The target was aminoglycoside 6'-N-acetyltransferase I from Actinomycetes.

Target sequence: MANRLGKFVIRRARAEDLDALHAMQDAAGHPRWGGDALQSSGHRVVQVALLGGALVGAGKTHLHREPDGPAPAGHYLGGVVVHPRFRRQGVGAGLTLARLDWIWERAESAYYFTNERNTASLRMHSRLGFAEIARRPSFHGVPADDPLSQLVLFRAAR

Starting minibinder sequence: SKRREELIDEIERTIRYLIFIAENVEPQEEHFKDQGKSPGAVGEAFMRALKLLIKLIEELEKV

Modelled complex:
């Protein structure tokens, strides 16, 4: 389903988006996702943001099947990349809201974690209804940015 | 003594972090890509932690 946020349209990624996605990722200095990463399934979604037909952002989810201490099994917000010239124009928030809509059709909770020093992301997710439920040096095989900082685990309810 | 205890704790945490990175390279590479970090970010994190470990050991020797 196409989702419109201001001038941007958000929809599920298609295989034909791969070249445009890679060009946008190159412009952002972001590593390219592999072609299989564009496939949505019952366990994850990949979405793209378009402005006038041009791909300007992408976001995906990730399903963790097993808990890891205080980090539940469930649907997590995964990677987001936004073209540098379109940052701070709502694309990132739109991709987050669209991924949450997908998760709400499948679960009552959505999760997200990032380093405690990423205050901009923490603030944005708080405004979208996420609340901190734990801090730890690692979650689900992913460590904090350095040995002496922690990841912050967020949860939002439907 | 408090400083010594803090350094021992930080050394242990740094060693555990290094072991964690070594045991979980592939998931970390996917996570760093998702966060927009450059290729080689796992190796860079490992080297930063190793350099930190050396500094912590040097500080412990002074205490």
């Amino acid at each position: 389903m196409a989702n419109r946020l201001g001038k941007f349209v958000i929809r599920r990624a298609r295989a034909e988006d791969l070249d445009a996605l890679h060009a946008m990722q190159d412009a952002a200095g972001h590593p390219r996702w592999g072609g299989d990463a564009l496939q949505s399934s019952g366990h994850r979604v990949v979405q793209v943001a378009l402005l006038g037909g041009a791909l300007v952002g992408a976001g995906k989810t990730h399903l963790h099947r097993e808990p890891d201490g205080p980090a539940p099994a469930g649907h997590y917000l995964g990677g987001v990349v936004v073209h540098p010239r379109f940052r701070r124009q709502g694309v990132g928030a739109g991709l987050t809201l669209a991924r949450l809509d997908w998760i709400w059709e499948r679960a009552e909770s959505a999760y997200y974690f990032t380093n405690e020093r990423n205050t901009a992301s923490l603030r944005m997710h708080s405004r979208l209804g996420f609340a901190e439920i734990a801090r730890r040096p690692s979650f689900h095989g992913v460590p904090a940015d350095d040995p002496l900082s922690q990841l912050v685990l967020f949860r939002a309810a439907r | 003594s408090k400083r010594r205890e803090e350094l021992i704790d930080e050394i242990e945490r740094t060693i555990r972090y290094l072991i964690f990175i070594a045991e979980n390279v592939e998931p970390q590479e996917e996570h760093f890509k998702d966060q927009g970090k450059s290729p080689g970010a796992v190796g860079e994190a490992f080297m930063r932690a190793l350099k930190l470990l050396i500094k912590l050991i040097e500080e412990l020797e002074k205490v």

All structures and effects described here were computed rather than measured, with each outcome drawn from a comparison of predicted interfaces.

The first variant combined F20T, N24Y, G36K and K37Y, and it was a poorer predicted binder than the starting design. On the binder's first helix, Phe20 had lain against Ser138, Gly141, Val142 and Pro143 of a target loop, while Asn24 only grazed Gly141. Binder loop residues Gly36 and Lys37 had been at the fringe of the interface, near the target's Pro31. Threonine offers much less nonpolar surface than phenylalanine, which may have mattered, but the variant could not be placed reliably and no single mutation could be blamed. The starting design remained the current lead.

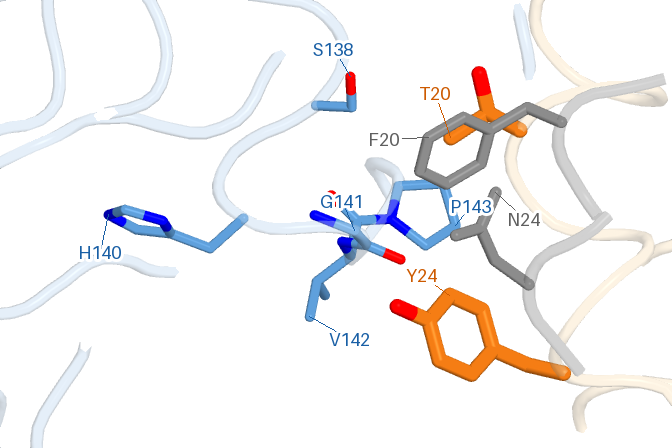
F20T and N24Y, with the variant laid onto the earlier design's pose, showing old side chains in gray, new ones in orange and target residues Ser138 and His140 to Pro143 in blue. These views use one predicted model apiece and draw its polar contacts as dashes; only those that persist from model to model count as bonds in the text.

With N24Q and L52E, the design was predicted to bind much more weakly. Leu52, on the binder's second helix, had rested on the target's Pro147 and Leu148. The variant had no dependable binding mode, but a charged carboxylate would be expected to suit these nonpolar side chains poorly. L52E was therefore the likelier cause, although the change at the peripheral Asn24 could have contributed.

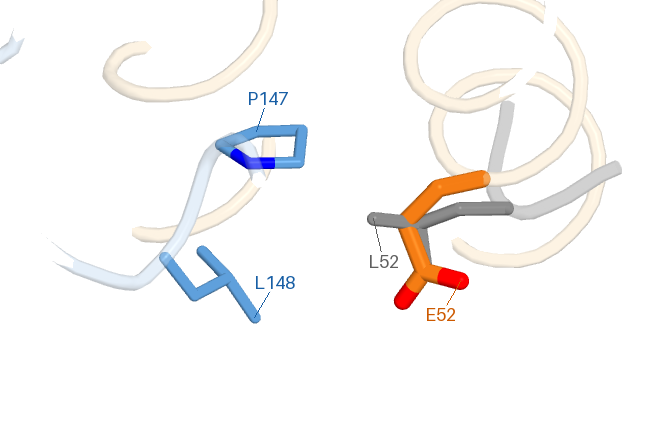
L52E beside target residues Pro147 and Leu148.

E10R alone was predicted to be harmful. Glu10, early in the binder's first helix, had packed against the target's Leu148, and the arginine variant gave no trustworthy arrangement to compare with it. A longer, positively charged side chain may have been hard to accommodate beside that leucine.

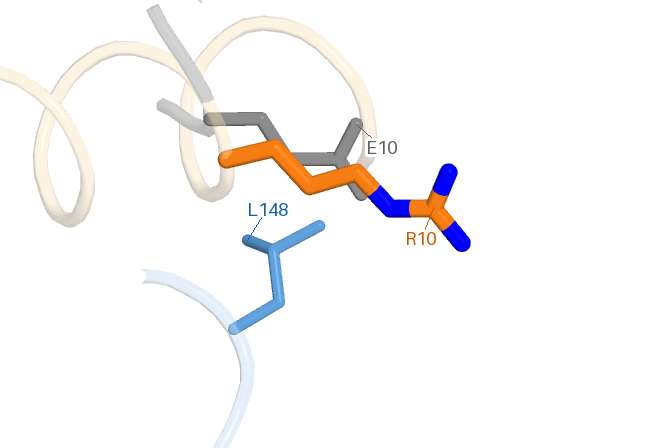
E10R next to the target's Leu148.

Pairing E10F with N24V also produced a poorer predicted binder, with an uncertain position on the target. Phenylalanine might have seemed a natural partner for the target's Leu148, but its ring may have been too bulky for the spot Glu10 occupied. Alternatively, the β-branched valine may have disturbed the binder's first helix near the target's Gly141.

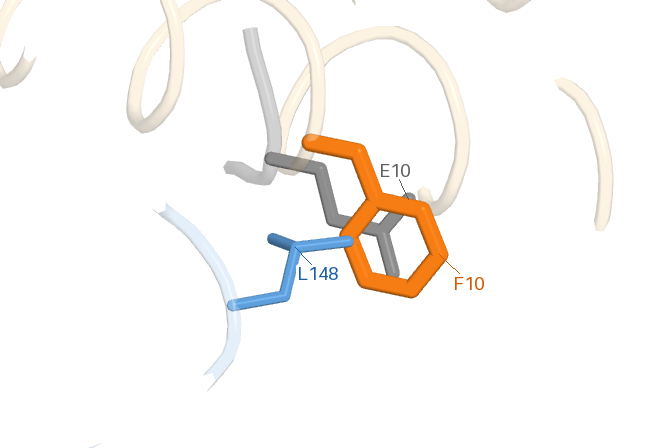
E10F and the neighbouring target residue Leu148.

The combination of N24Y, K37Q, P39L and L52E was predicted to be severely damaging. Binder residues Asn24 and Lys37 had made only glancing contact, and Pro39, at the start of the second helix, had made none consistently. Leu52 was the only well-engaged residue replaced. No reliable complex emerged, but a second large setback involving L52E strengthened the inference that the target's Pro147 and Leu148 favored a nonpolar partner.

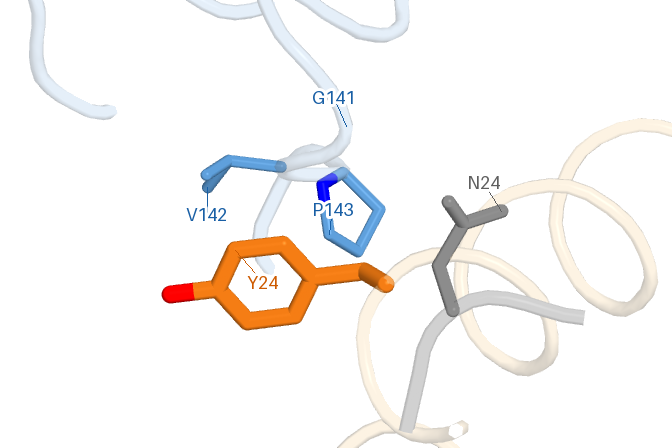
N24Y near target residues Gly141, Val142 and Pro143, with the variant superimposed on the earlier design's pose.

T14L together with F20D gave a far poorer predicted binder. On the binder's first helix, Thr14 had touched the target's Pro147, and Phe20 had covered Ser138 and Gly141 to Pro143. Aspartate would bring a charge to a largely nonpolar surface and would be costly to strip of water there. This explanation remained tentative, since the variant lacked a credible pose and the larger leucine might also have crowded Pro147.

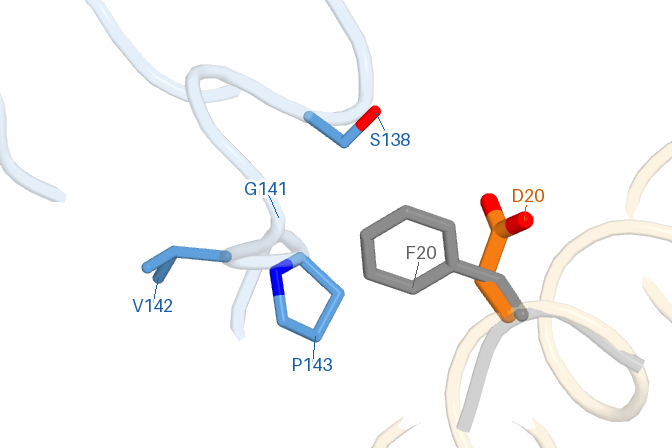
F20D with target residues Ser138 and Gly141 to Pro143, the variant being overlaid on the earlier design's pose.

F20I on its own was predicted to be tolerated, with essentially no change. The isoleucine kept the contact with the target's Ser138 but gave up those with Gly141, Val142 and Pro143. Elsewhere, the binder's Asp34 added packing against the target's Lys60. An aromatic ring was evidently dispensable at position 20, and the contrast with the threonine and aspartate variants suggested that hydrophobic character might matter more. With no gain, the current lead kept Phe20.

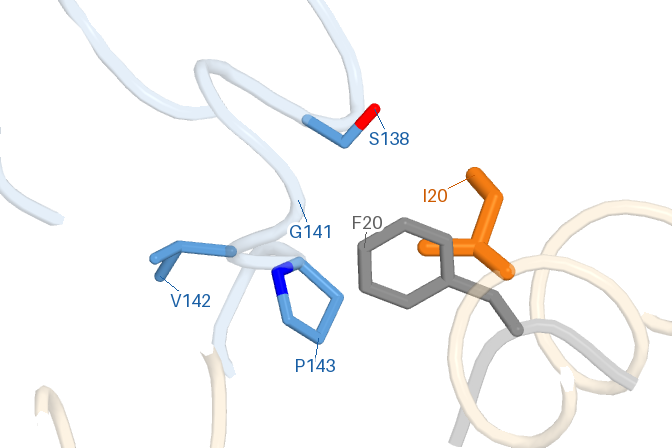
F20I among target residues Ser138, Gly141, Val142 and Pro143.

A45R was predicted to be highly advantageous. Ala45, on the binder's second helix, had made no persistent contact with the target. Arginine reached across to pack against the target's Asp145, form a salt bridge with it and hydrogen-bond to the backbone of Ala144. Its long side chain and positively charged guanidinium group were well suited to an acidic stretch of loop that alanine could not reach. As the only mutation present, A45R accounted for the gain, and this variant became the current lead.

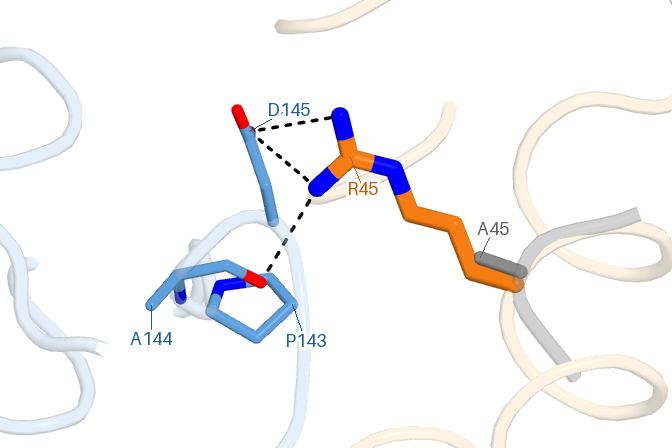
A45R alongside target residues Pro143, Ala144 and Asp145.

Adding R13Y, D34G, G36K and L52Q to the new lead yielded a design predicted to bind far more weakly. The binder's Arg13 had packed on the target's Leu148 and hydrogen-bonded to its backbone. Asp34, at the end of the first helix, had formed a salt bridge with the target's Lys60 and a hydrogen bond to the Gly79 backbone, neither of which a glycine could supply through a side chain. L52Q meanwhile made the partner of Pro147 and Leu148 polar, and G36K altered the binder's loop. Any of these could have contributed, and the variant's placement was too uncertain to distinguish them.

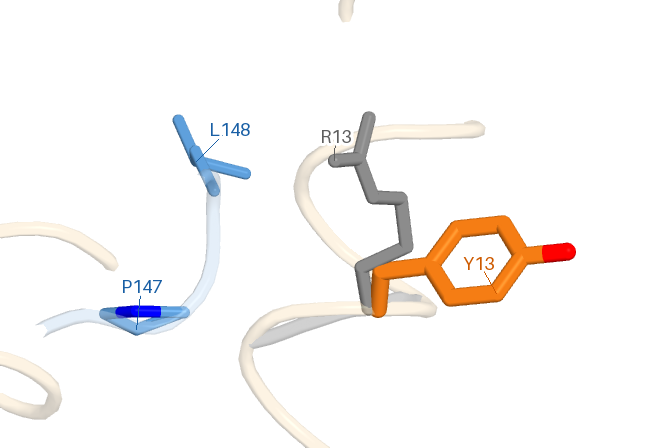
R13Y by target residues Pro147 and Leu148, with the variant aligned to the earlier design's pose.

R13H, N24Q, H31D and A49R together were predicted to be very harmful, and left no convincing model of the complex. In the current lead, the binder's Arg13 had engaged the target's Leu148, Asn24 had rested on Gly141, His31 on Phe113 and Val142, and Ala49 on Pro147. H31D would put a charge against hydrophobic side chains, A49R would force a long residue into a space filled by a methyl group, and R13H would shorten the reach to Leu148. Each was a plausible liability, but none was tested separately.

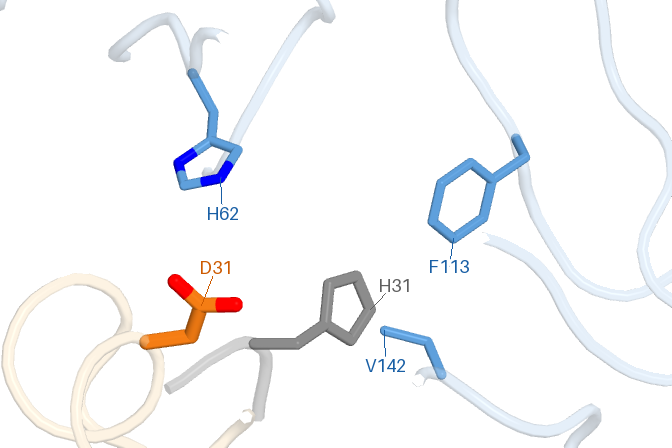
H31D with target residues His62, Phe113 and Val142, shown with the variant laid onto the earlier design's pose.

The single mutation K33L made a much poorer predicted binder. Lys33, near the end of the binder's first helix, had only brushed the target's Trp33, and leucine made similarly faint contact with His30 and Trp33. Farther away, the binder's Tyr17 lost its packing against the target's Ala144. This hinted at a shift in how the binder sat, but the contacts did not explain so large an effect.

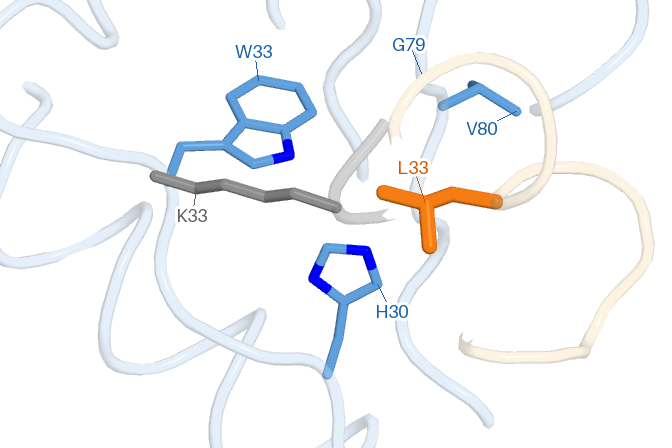
K33L near target residues His30, Trp33, Gly79 and Val80, with the old binder laid onto the new pose.

E10Q was predicted to be harmless, leaving the design about level with the current lead. Glutamine packed against the target's Leu148 just as glutamate had. The negative charge at binder position 10 thus appeared unnecessary, and the earlier difficulties with arginine and phenylalanine may have owed more to size. The mutation was not carried forward.

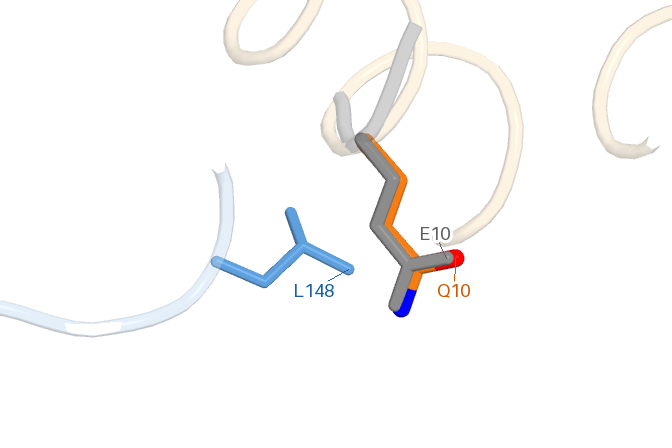
E10Q beside the target's Leu148.

Under D34E, the binder was predicted to bind more weakly. Aspartate had made a salt bridge with the target's Lys60 and a hydrogen bond to the Gly79 backbone, and glutamate lost both. It still packed on Lys60, but formed its salt bridge with the target's Arg44 instead and made backbone hydrogen bonds with Trp33 and Lys60. The binder's His31 also lost contact with the target's Phe113. Because the charge was conserved, the extra methylene group had probably carried the carboxylate out of its preferred position, and the new interactions did not compensate.

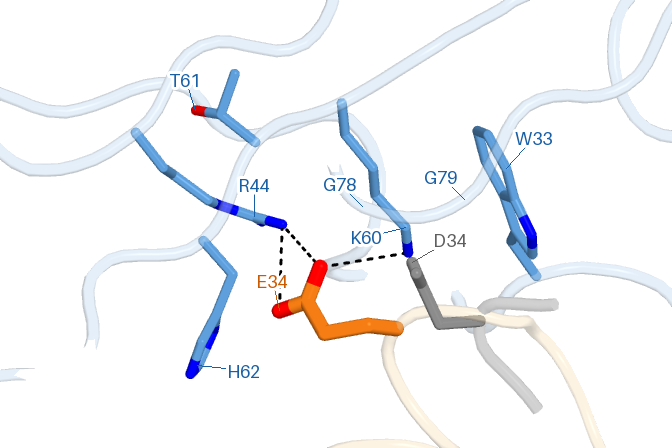
D34E surrounded by target residues including Trp33, Arg44, Lys60 and Gly79.

K33I was predicted to be damaging, though less so than K33L. The binder's slight contact with the target's Trp33 gave way to a backbone hydrogen bond with His30, with no packing gained from the hydrophobic side chain. The contacts offered no clear reason for the decline, and Lys33 stayed in the current lead.

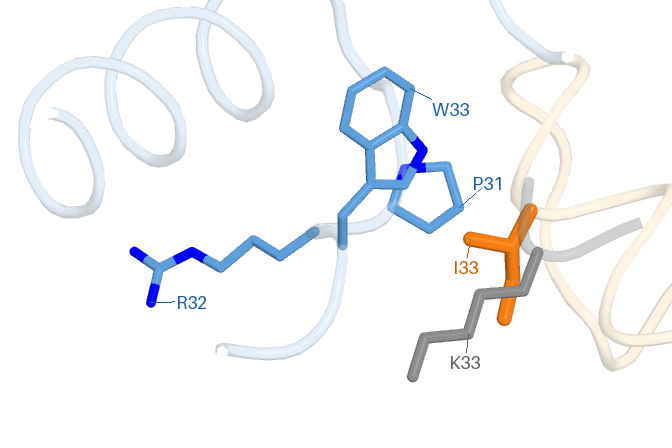
K33I near target residues Pro31, Arg32 and Trp33.

P27V combined with L52F gave a better predicted binder. Valine rested on the target's Gly141 as proline had, and phenylalanine took over the contacts of leucine with Pro147 and Leu148. In addition, the binder's Gln28 gained a hydrogen bond to the Gly141 backbone, and its Arg48 formed a salt bridge with the target's Asp146. Removing a proline may have relaxed the first helix, while the aromatic ring may have covered the nonpolar patch more fully. The credit could not be divided, and both mutations passed into the current lead.

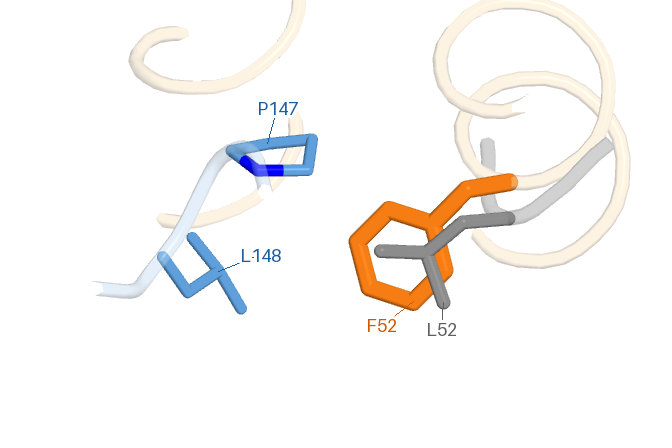
L52F against target residues Pro147 and Leu148.

The variant carrying E10A, H31Y, F32A and K33L was predicted to bind more tightly than that lead. The binder's Ala10 still touched the target's Leu148, consistent with a small side chain being sufficient there, and Tyr31 presented a larger ring to the same partners as histidine, Phe113 and Val142. F32A removed a marginal contact with Pro143. Where Lys33 had skimmed target residues His30 to Gly34, leucine packed on Pro31 and made a backbone hydrogen bond with Trp33.

Elsewhere, the binder's Asp34 gained packing against the target's Gly78, Asn24 left Gly141, and Arg45 exchanged its packing on Asp145 for Pro143 while keeping the salt bridge. K33L had been strongly unfavorable alone, so either its effect depended on the surrounding residues or the other mutations outweighed it. All four were carried forward, with none individually shown to be responsible.

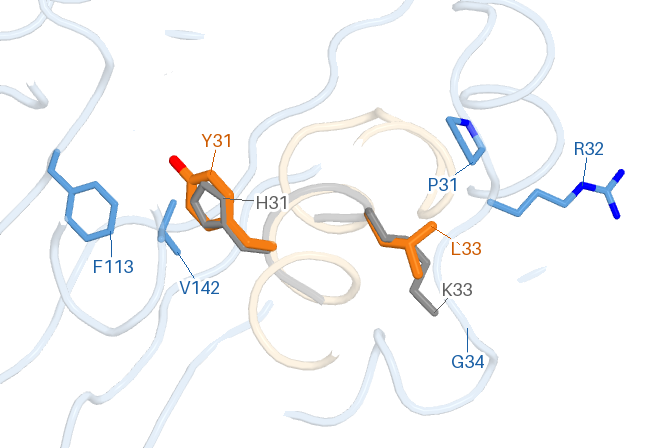
K33L and H31Y with target residues Pro31, Arg32, Gly34, Phe113 and Val142.

This variant was the best design overall. It differed from the start by E10A, P27V, H31Y, F32A, K33L, A45R and L52F, and was a far better predicted binder, with a confidently modelled interface.

Final sequence: SKRREELIDAIERTIRYLIFIAENVEVQEEYALDQGKSPGAVGERFMRALKFLIKLIEELEKV

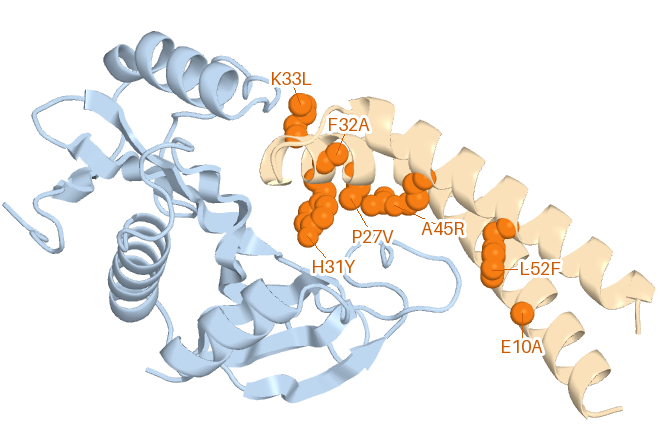
The whole final complex, with the target in pale blue, the binder in pale orange and the side chains that differ from the start as orange spheres.

The predictions favored a binder that engaged the target loop from Ser138 to Leu148 with both helices. The clearest gain came from arginine at binder position 45, facing the target's Asp145, and Arg48 made a matching salt bridge with Asp146. The binder's Tyr17, which was never varied, packed along this loop and hydrogen-bonded to the backbone of Ala144 to Asp146, while Gln28 bonded to that of Gly141. Around the target's Pro147 and Leu148, the favored arrangement was a hydrophobic residue such as phenylalanine at binder position 52, supported by Arg13 and Thr14, with a small or medium side chain at position 10. Position 20 accepted phenylalanine or isoleucine, and position 31 suited a ring against the target's Phe113 and Val142. At position 34, the short aspartate was preferred for its fit to the target's Lys60 and Gly79.

The predictions disfavored arginine at binder position 10, glutamate at 34, and leucine or isoleucine introduced alone at 33. On the weaker evidence of combined mutations, they also argued against polar or acidic residues at 20 and 52, aspartate at 31, and bulky replacements at 10 and 49.